# Side-chain replacements in a minibinder against an Aha1-like domain

A loop tryptophan is the most distinctive residue of this site on the target, the Activator of Hsp90 ATPase homologue 1/2-like C-terminal domain-containing protein from Bacteroidota. Around it lie further loops, a tyrosine-bearing strand and a helical stretch rich in histidines and charged residues. All structures and binding outcomes below were computed, and none was measured.

Target sequence: MEFTLKTTLNAQAKDIYNAWISSEGHTKMTGGKATASNKIGGSFTAWNGYIQGENLVLEQDKRIVQSWRTSQFESHEEDSQVEVLLVEKGDSTELTLIHSKVPESGEHYIKGWDEHYFQPMKKYFTKN

Starting binder, 81 residues: QPPSYFERRSGRSREEEIREFLRQARNALNWQLLPVEFVERRVRRSNDPGERRRLRRRVIRKMEVLEESIFRMLREFRELL

In silico complex, binder last:
Amino acid sequence: MEFTLKTTLNAQAKDIYNAWISSEGHTKMTGGKATASNKIGGSFTAWNGYIQGENLVLEQDKRIVQSWRTSQFESHEEDSQVEVLLVEKGDSTELTLIHSKVPESGEHYIKGWDEHYFQPMKKYFTKN
Amino acid sequence: QPPSYFERRSGRSREEEIREFLRQARNALNWQLLPVEFVERRVRRSNDPGERRRLRRRVIRKMEVLEESIFRMLREFRELL
Repeated sequence: MEFTLKTTLNAQAKDIYNAWISSEGHTKMTGGKATASNKIGGSFTAWNGYIQGENLVLEQDKRIVQSWRTSQFESHEEDSQVEVLLVEKGDSTELTLIHSKVPESGEHYIKGWDEHYFQPMKKYFTKN
Repeated sequence: QPPSYFERRSGRSREEEIREFLRQARNALNWQLLPVEFVERRVRRSNDPGERRRLRRRVIRKMEVLEESIFRMLREFRELL
């Protein structure tokens, strides 16, 4: 299964990118505990270890591709892939999330991305 | 900025870390309930008794995974104390 989600954030692409690949930034913008690496091949976890994976592609301020699985993946299920694309639109950034190789039971991840990433990220990146 | 709470602050810093951990743990558990809820909704929408039984067994397995997550969080919490 594959799906594409989009959201617009009141922030520059560099701030979103750097938050995504840092332990503190990812944790603060989502409210879920994360550990992250800024290197290709580096490992990450999110949401107290519920999510884990590795950085596959890192294009500064533009694109992040990670392998991705949760504790709910069965042992025979291969890792899924998450691709985050960032395109600045004036004072905002359009974030496109492409989640591919999703297990057939993974329809709930669509709601999970909205509730646990997009909504808290919109709140975190509000202009003050 | 130093990451160690002992280097920065008194017991208030540890107290803040515990509060933050509990908030993050609650958020992570809330997300982990989504797959359970989705399978349970499929049980309610199914008119096939065999499918309903299989889906109910899946609900149980997904709750068992959640139980493992709680034990992991408990181990992490003990390290904060």

In the starting model, the binder's first helix lay across target Trp47, Tyr50 and the stretch from Glu107 to Tyr117. Its second helix met target Ser71, Gln72 and Asn48. Each mutant was made from the best design so far and compared with it.

## 1. N27S and F38E

Predicted affinity following N27S and F38E was much lower. Binder Asn27 had hydrogen-bonded to the backbone of target Gly31 and touched Trp47, while binder Phe38 had rested against target Glu107 and His108. The mutant could not be placed reliably. Serine may have been too short, or the new glutamate repelled by target Glu107. The starting design was retained.

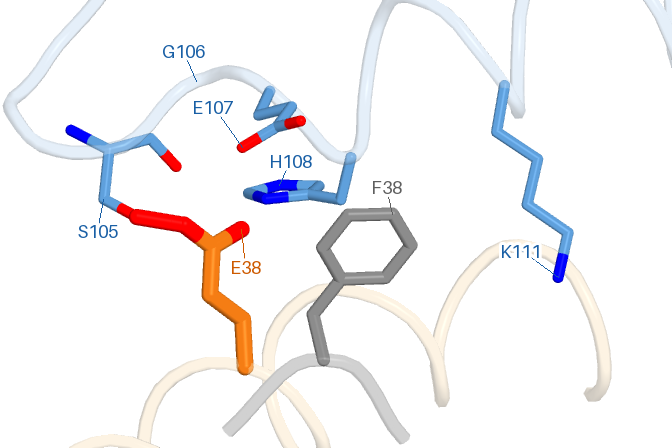
F38E near target Glu107, His108 and Lys111, with the old side chain gray, the new one orange and target residues blue. Only one of the repeated predictions is pictured each time, with dashes for its possible hydrogen bonds; only those that persist from model to model count as bonds in the text.

## 2. S4N and K62R

Per the model, S4N with K62R probably enhanced recognition greatly. Binder position 4, in a loop, made no lasting contact as either residue. On the second helix, Arg62 kept the backbone hydrogen bond and packing that Lys62 had made with target Gln72, and traded another hydrogen bond to Gln72 for one to the backbone of target Ser105. Arginine's longer reach was the likelier cause, although it was not tested alone. Both replacements were carried forward.

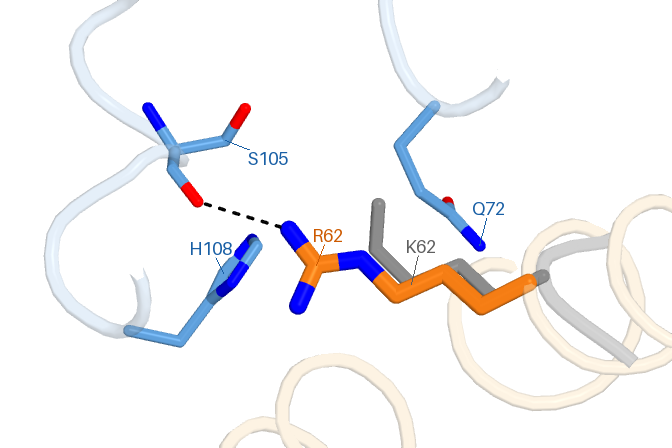
K62R beside target Gln72, Ser105 and His108.

## 3. W31F and F38H

With W31F and F38H, the binder was predicted to hold the target about as tightly as before. Binder Phe31 kept tryptophan's contacts with target Trp47, Tyr50, Gly112 and His116 but no longer reached Ile51 or Tyr117. Binder His38 touched only target His108, where Phe38 had also met Glu107 and Lys111. Smaller aromatic rings thus seemed tolerable in this combination. Neither replacement was kept.

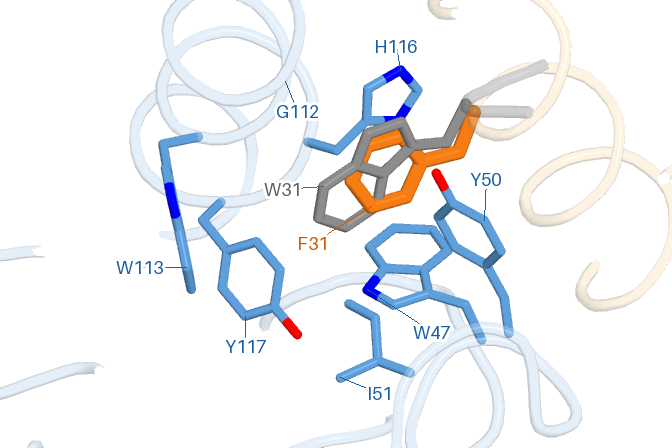
W31F among target Trp47, Tyr50, Ile51, His116 and Tyr117.

## 4. Q24N and R62E

Q24N with R62E seemed to hurt modelled binding severely. Binder Asn24 touched target Lys33, as glutamine had. Binder Glu62 hydrogen-bonded to target Gln72 but lost arginine's packing there and both backbone hydrogen bonds. An acid cannot donate to a backbone carbonyl, which may explain the decline. Binder Arg58 took over the bond to target Ser105, yet the mutant was rejected.

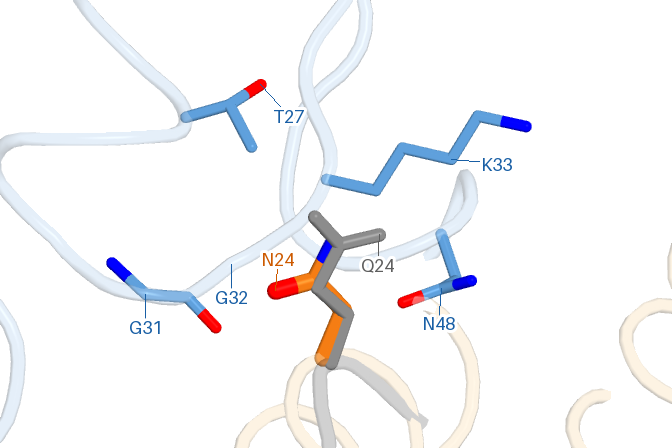
Q24N near target Thr27, Gly31 and Lys33.

## 5. F21Y and R72L

Computed binding held about steady with F21Y and R72L. Binder position 21 only grazed target Asn48 with either ring. Binder Leu72 gave up arginine's hydrogen bond to the Asn48 backbone and made no lasting contact, suggesting that this bond contributed little. The best design so far was unchanged.

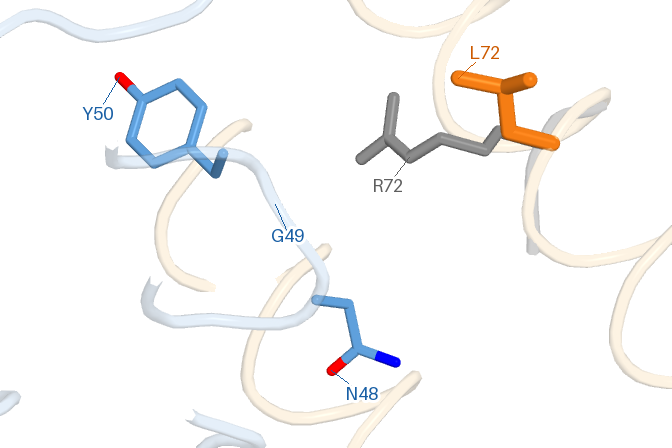
R72L beside target Asn48, Gly49 and Tyr50.

## 6. F38S and V65Y

The prediction for F38S and V65Y was a steep fall in binding. Binder Ser38 only brushed target Glu107 and His108, which the phenyl ring had covered along with Lys111. Binder Tyr65 met target Ser71 and Gln72, as valine had. Lost ring packing was a plausible cause, though the bulkier tyrosine may have contributed. The pair was discarded.

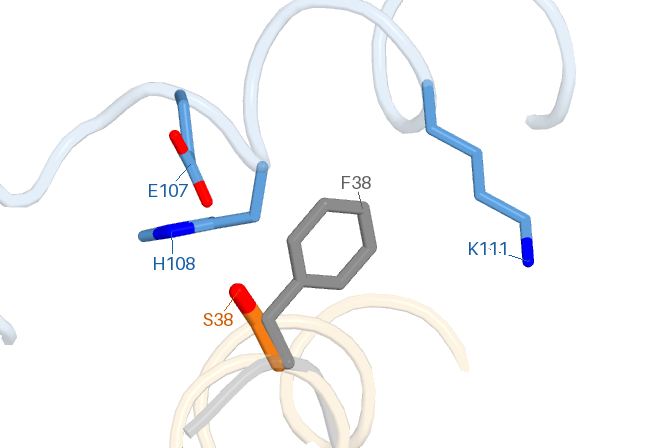
F38S facing target Glu107, His108 and Lys111.

## 7. N30K and L34D

Modelled affinity after N30K and L34D turned out far lower. Binder Lys30 lost asparagine's faint contact with target His116. Binder Leu34 had lain against target Lys111, whereas Asp34 hydrogen-bonded to His116 and came close to the like charge of Glu115. Repulsion and lost nonpolar packing probably outweighed the new bond. Neither replacement was retained.

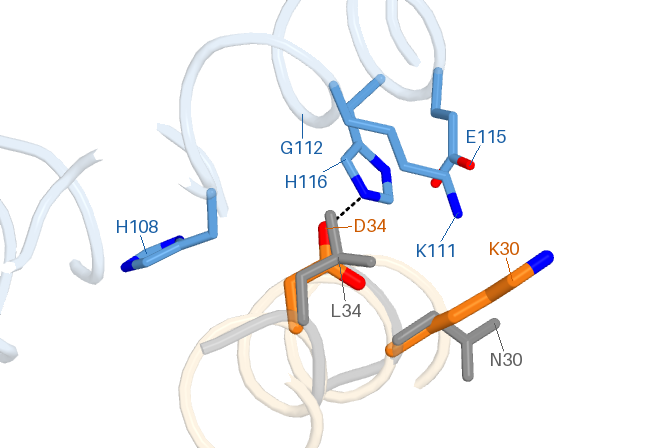
L34D and N30K near target Lys111, Glu115 and His116.

## 8. W31F and R62H

According to the model, W31F with R62H probably impaired recognition. Binder Phe31 touched target Trp47, Gly112 and His116 but missed Tyr50, Ile51 and Tyr117. Binder His62 scarcely reached target Gln72 and lost the bond to Ser105. Because W31F had been tolerated in mutant 3, the shorter side chain at 62 was the stronger suspect. The mutant was set aside.

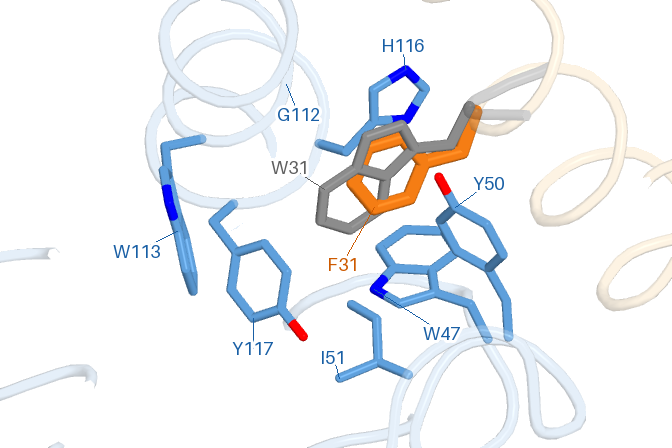
W31F amid target Trp47, Tyr50, Gly112 and His116.

## 9. N27D and F38G

The binder carrying N27D and F38G was predicted to bind far more loosely. No dependable arrangement of the complex emerged. Aspartate lacks the amide donor with which binder Asn27 presumably bonded to the target Gly31 backbone, and glycine both removed the ring at 38 and may have weakened the helix. Either could have been responsible, and both were dropped.

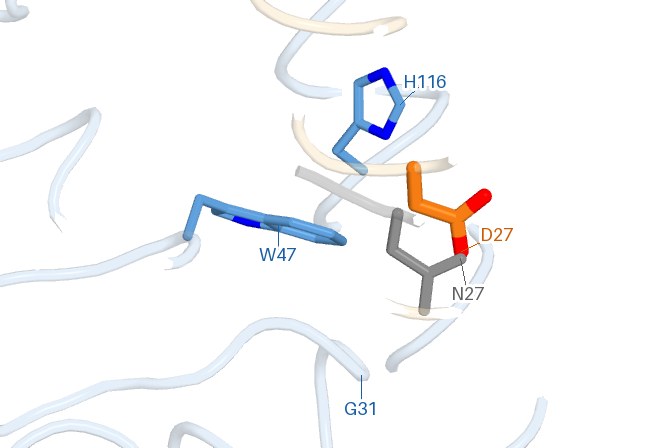
N27D near target Gly31, Trp47 and His116.

## 10. L34Y and R62S

L34Y with R62S appeared very harmful to predicted binding. Binder Tyr34 extended leucine's contact with target Lys111 to His108, Gly112 and His116, and hydrogen-bonded to Glu115. Binder Ser62, however, made only a hydrogen bond to target Gln72, and binder Phe38 lost target Lys111. The loss of arginine may have masked any benefit from tyrosine. The pair was not adopted.

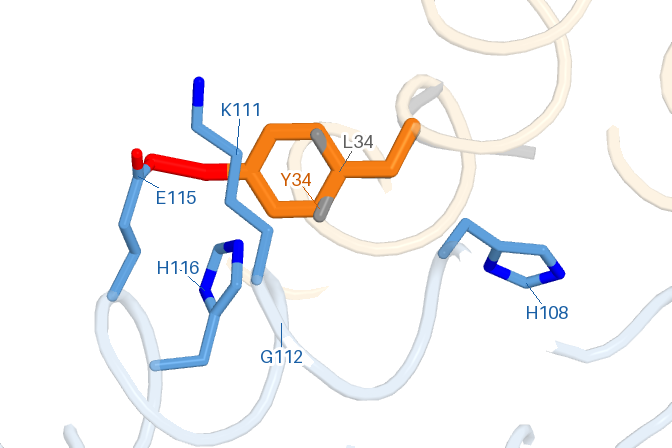
L34Y among target His108, Lys111, Gly112, Glu115 and His116.

## 11. R42K and R62H

Computed binding deteriorated with R42K and R62H. Binder Lys42 formed a salt bridge with target Glu107, which arginine had only skimmed. Binder His62 leaned on target Gln72 but lost the backbone hydrogen bonds involving Gln72 and Ser105. As in mutant 8, histidine seemed a poor substitute for arginine, even alongside a new salt bridge. Neither change was kept.

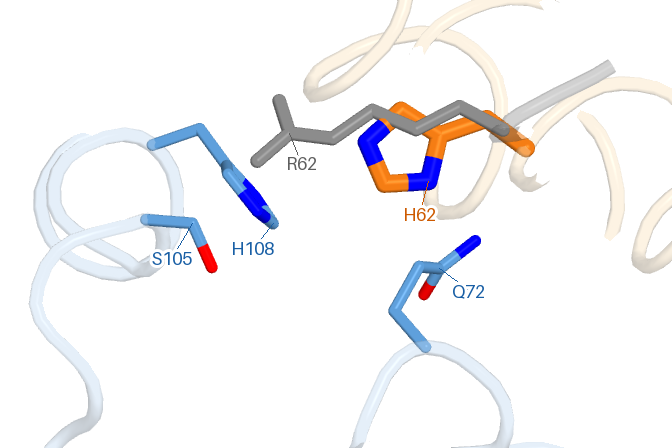
R62H beside target Gln72, Ser105 and His108.

## 12. W31Y and P35I

For W31Y and P35I, predicted binding was sharply down. Binder Trp31 had sat among the target's aromatic residues, and binder Pro35 against target Gln72 and His108. The model could not settle on a placement for the mutant. A buried hydroxyl at 31 or a bulky branch at 35 might have disturbed the fit. The mutant was rejected.

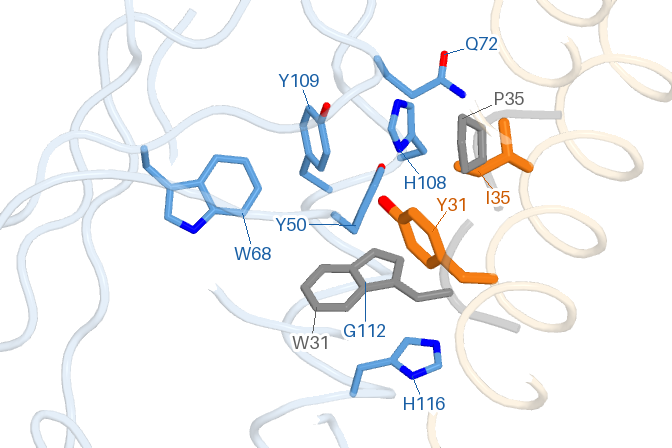
W31Y and P35I laid onto the earlier design's pose, near target Tyr50, Gln72, His108 and His116.

## 13. P35G and R45A

Affinity following P35G and R45A was predicted to be much lower. Binder position 45 made no persistent contact before or after. Binder Gly35 hardly met target Gln72 and His108, where proline had fitted. The binder also lost its Asn27 hydrogen bond to target Gly31 and its Arg62 backbone bond with target Gln72, suggesting that proline had helped seat the helix. Both replacements were discarded.

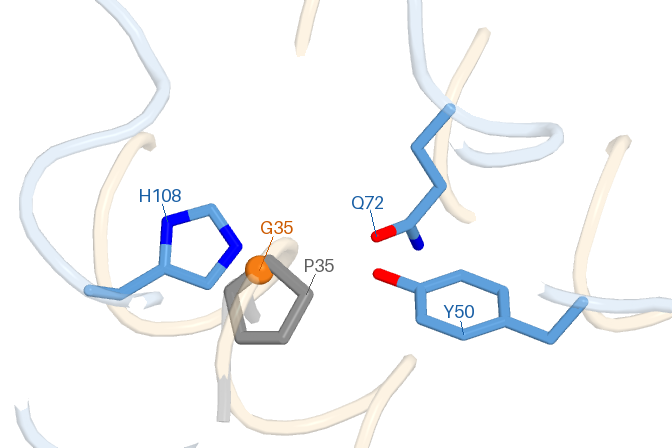
P35G near target Tyr50, Gln72 and His108.

## 14. Q24M and F38Y

In the model, Q24M with F38Y probably weakened recognition. Binder Met24 kept the contact with target Lys33. Binder Tyr38 still lay against target Glu107 and His108, gaining a hydrogen bond to Glu107 but losing Lys111. These modest changes did not clearly explain the decline, and the best design so far stood.

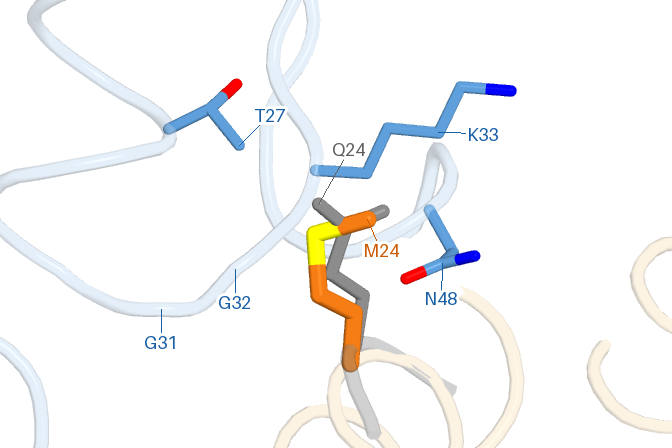
Q24M beside target Thr27, Gly31 and Lys33.

## 15. A28F and R72K

With A28F and R72K, the binder was expected to grip the target far more loosely. No trustworthy complex was obtained. Binder Ala28 had fitted against target Trp47 and Asn48, where a phenyl ring probably lacked room. Binder Arg72 had bonded to the Asn48 backbone, but its replacement had been tolerated in mutant 5, pointing toward position 28. Neither replacement was retained.

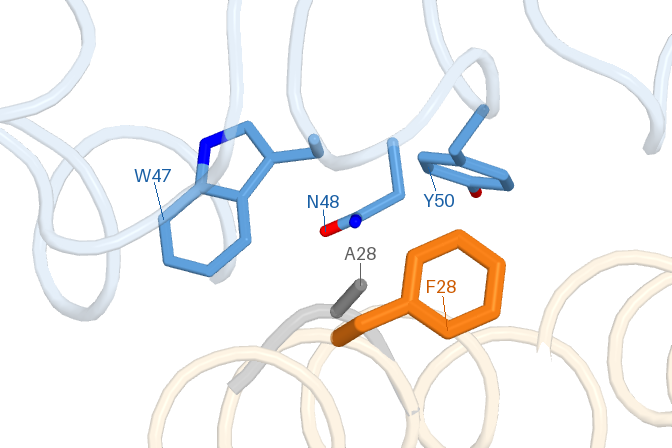
A28F next to target Trp47, Asn48 and Tyr50.

## 16. Q24F and W31F

Q24F with W31F seemed to help predicted binding. Binder Gln24 had touched only target Lys33, whereas Phe24 also covered Thr27 and Gly31. Binder Phe31 stayed against target Trp47, Tyr50, Gly112 and His116, giving up Ile51 and Tyr117. Since earlier mutants containing W31F had brought no gain, the broader packing at 24 was the likelier source, though it was not isolated. Both replacements were carried forward.

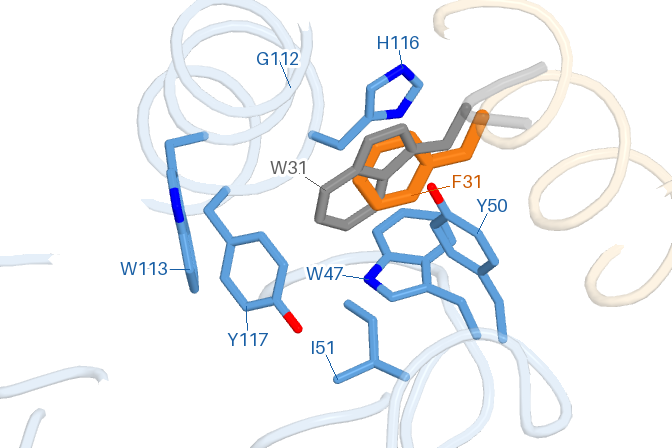
W31F surrounded by target Trp47, Tyr50, Gly112 and His116.

## 17. N30S and M73F

Modelled binding worsened greatly with N30S and M73F. Binder Ser30 grazed target His116, and binder Phe73 touched target Asn48, much like their predecessors. However, binder Phe24 lost target Lys33, and binder Ala28 lost target Trp47. A rigid ring in place of flexible methionine may have shifted the binder. The pair was dropped.

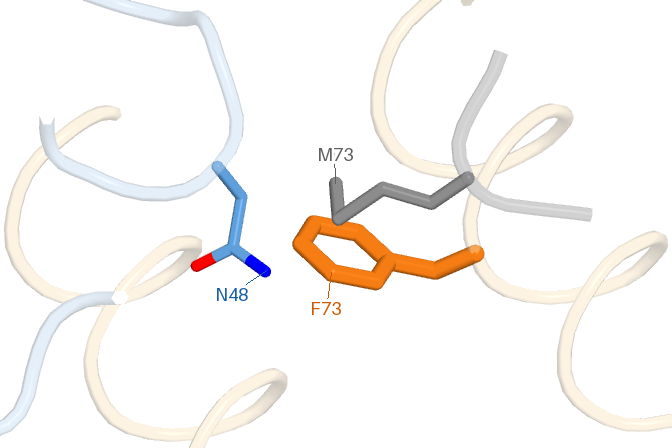
M73F beside target Asn48.

## 18. N30S and Q32M

For N30S and Q32M, the model called binding down. Binder Ser30 again brushed target His116, and binder Met32 rested on target Tyr50 as glutamine had, so the contacts offered no explanation. N30S was shared with mutant 17 and may have had a cost of its own. The mutant was not kept.

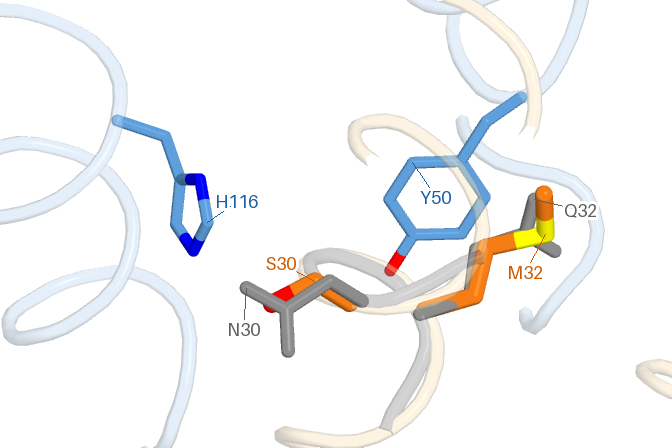
Q32M and N30S near target Tyr50 and His116.

## Final design and the preferences of the site

The best design overall was mutant 16, carrying S4N, Q24F, W31F and K62R. Its interface was modelled with confidence, and its predicted binding was far better than that of the starting design.

Final sequence: QPPNYFERRSGRSREEEIREFLRFARNALNFQLLPVEFVERRVRRSNDPGERRRLRRRVIRRMEVLEESIFRMLREFRELL

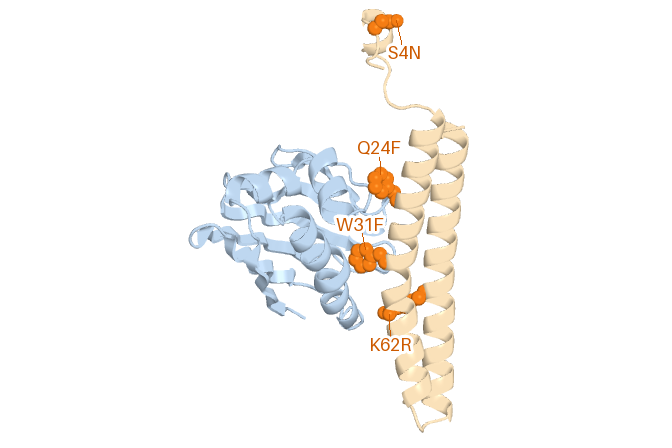
The whole final complex, with the target pale blue, the binder pale orange and side chains that differ from the start as orange spheres.

Because replacements came in pairs, preferences at single positions remain inferences. On the binder's first helix, the predictions favored phenylalanine at 24 over target Thr27, Gly31 and Lys33, asparagine at 27 for the Gly31 backbone, and a small residue at 28 against target Trp47. Binder position 31 suited phenylalanine or tryptophan among target Trp47, Tyr50 and His116. Binder Leu34, Pro35 and an aromatic ring at 38, phenylalanine in the best design, covered the surface around target His108 and Lys111.

On the second helix, the predictions favored arginine at 62, spanning target Gln72 and Ser105. Binder Val65 and Met73 were best left alone, as were Asn30 and Gln32 on the first helix, while positions 21 and 72 appeared permissive. The modelled outcomes argued against acids near target Glu107 or Glu115, bulk at binder position 28, glycine at 35 or 38, and shorter side chains at 62. New hydrogen bonds or salt bridges did not make up for losing the arginine there.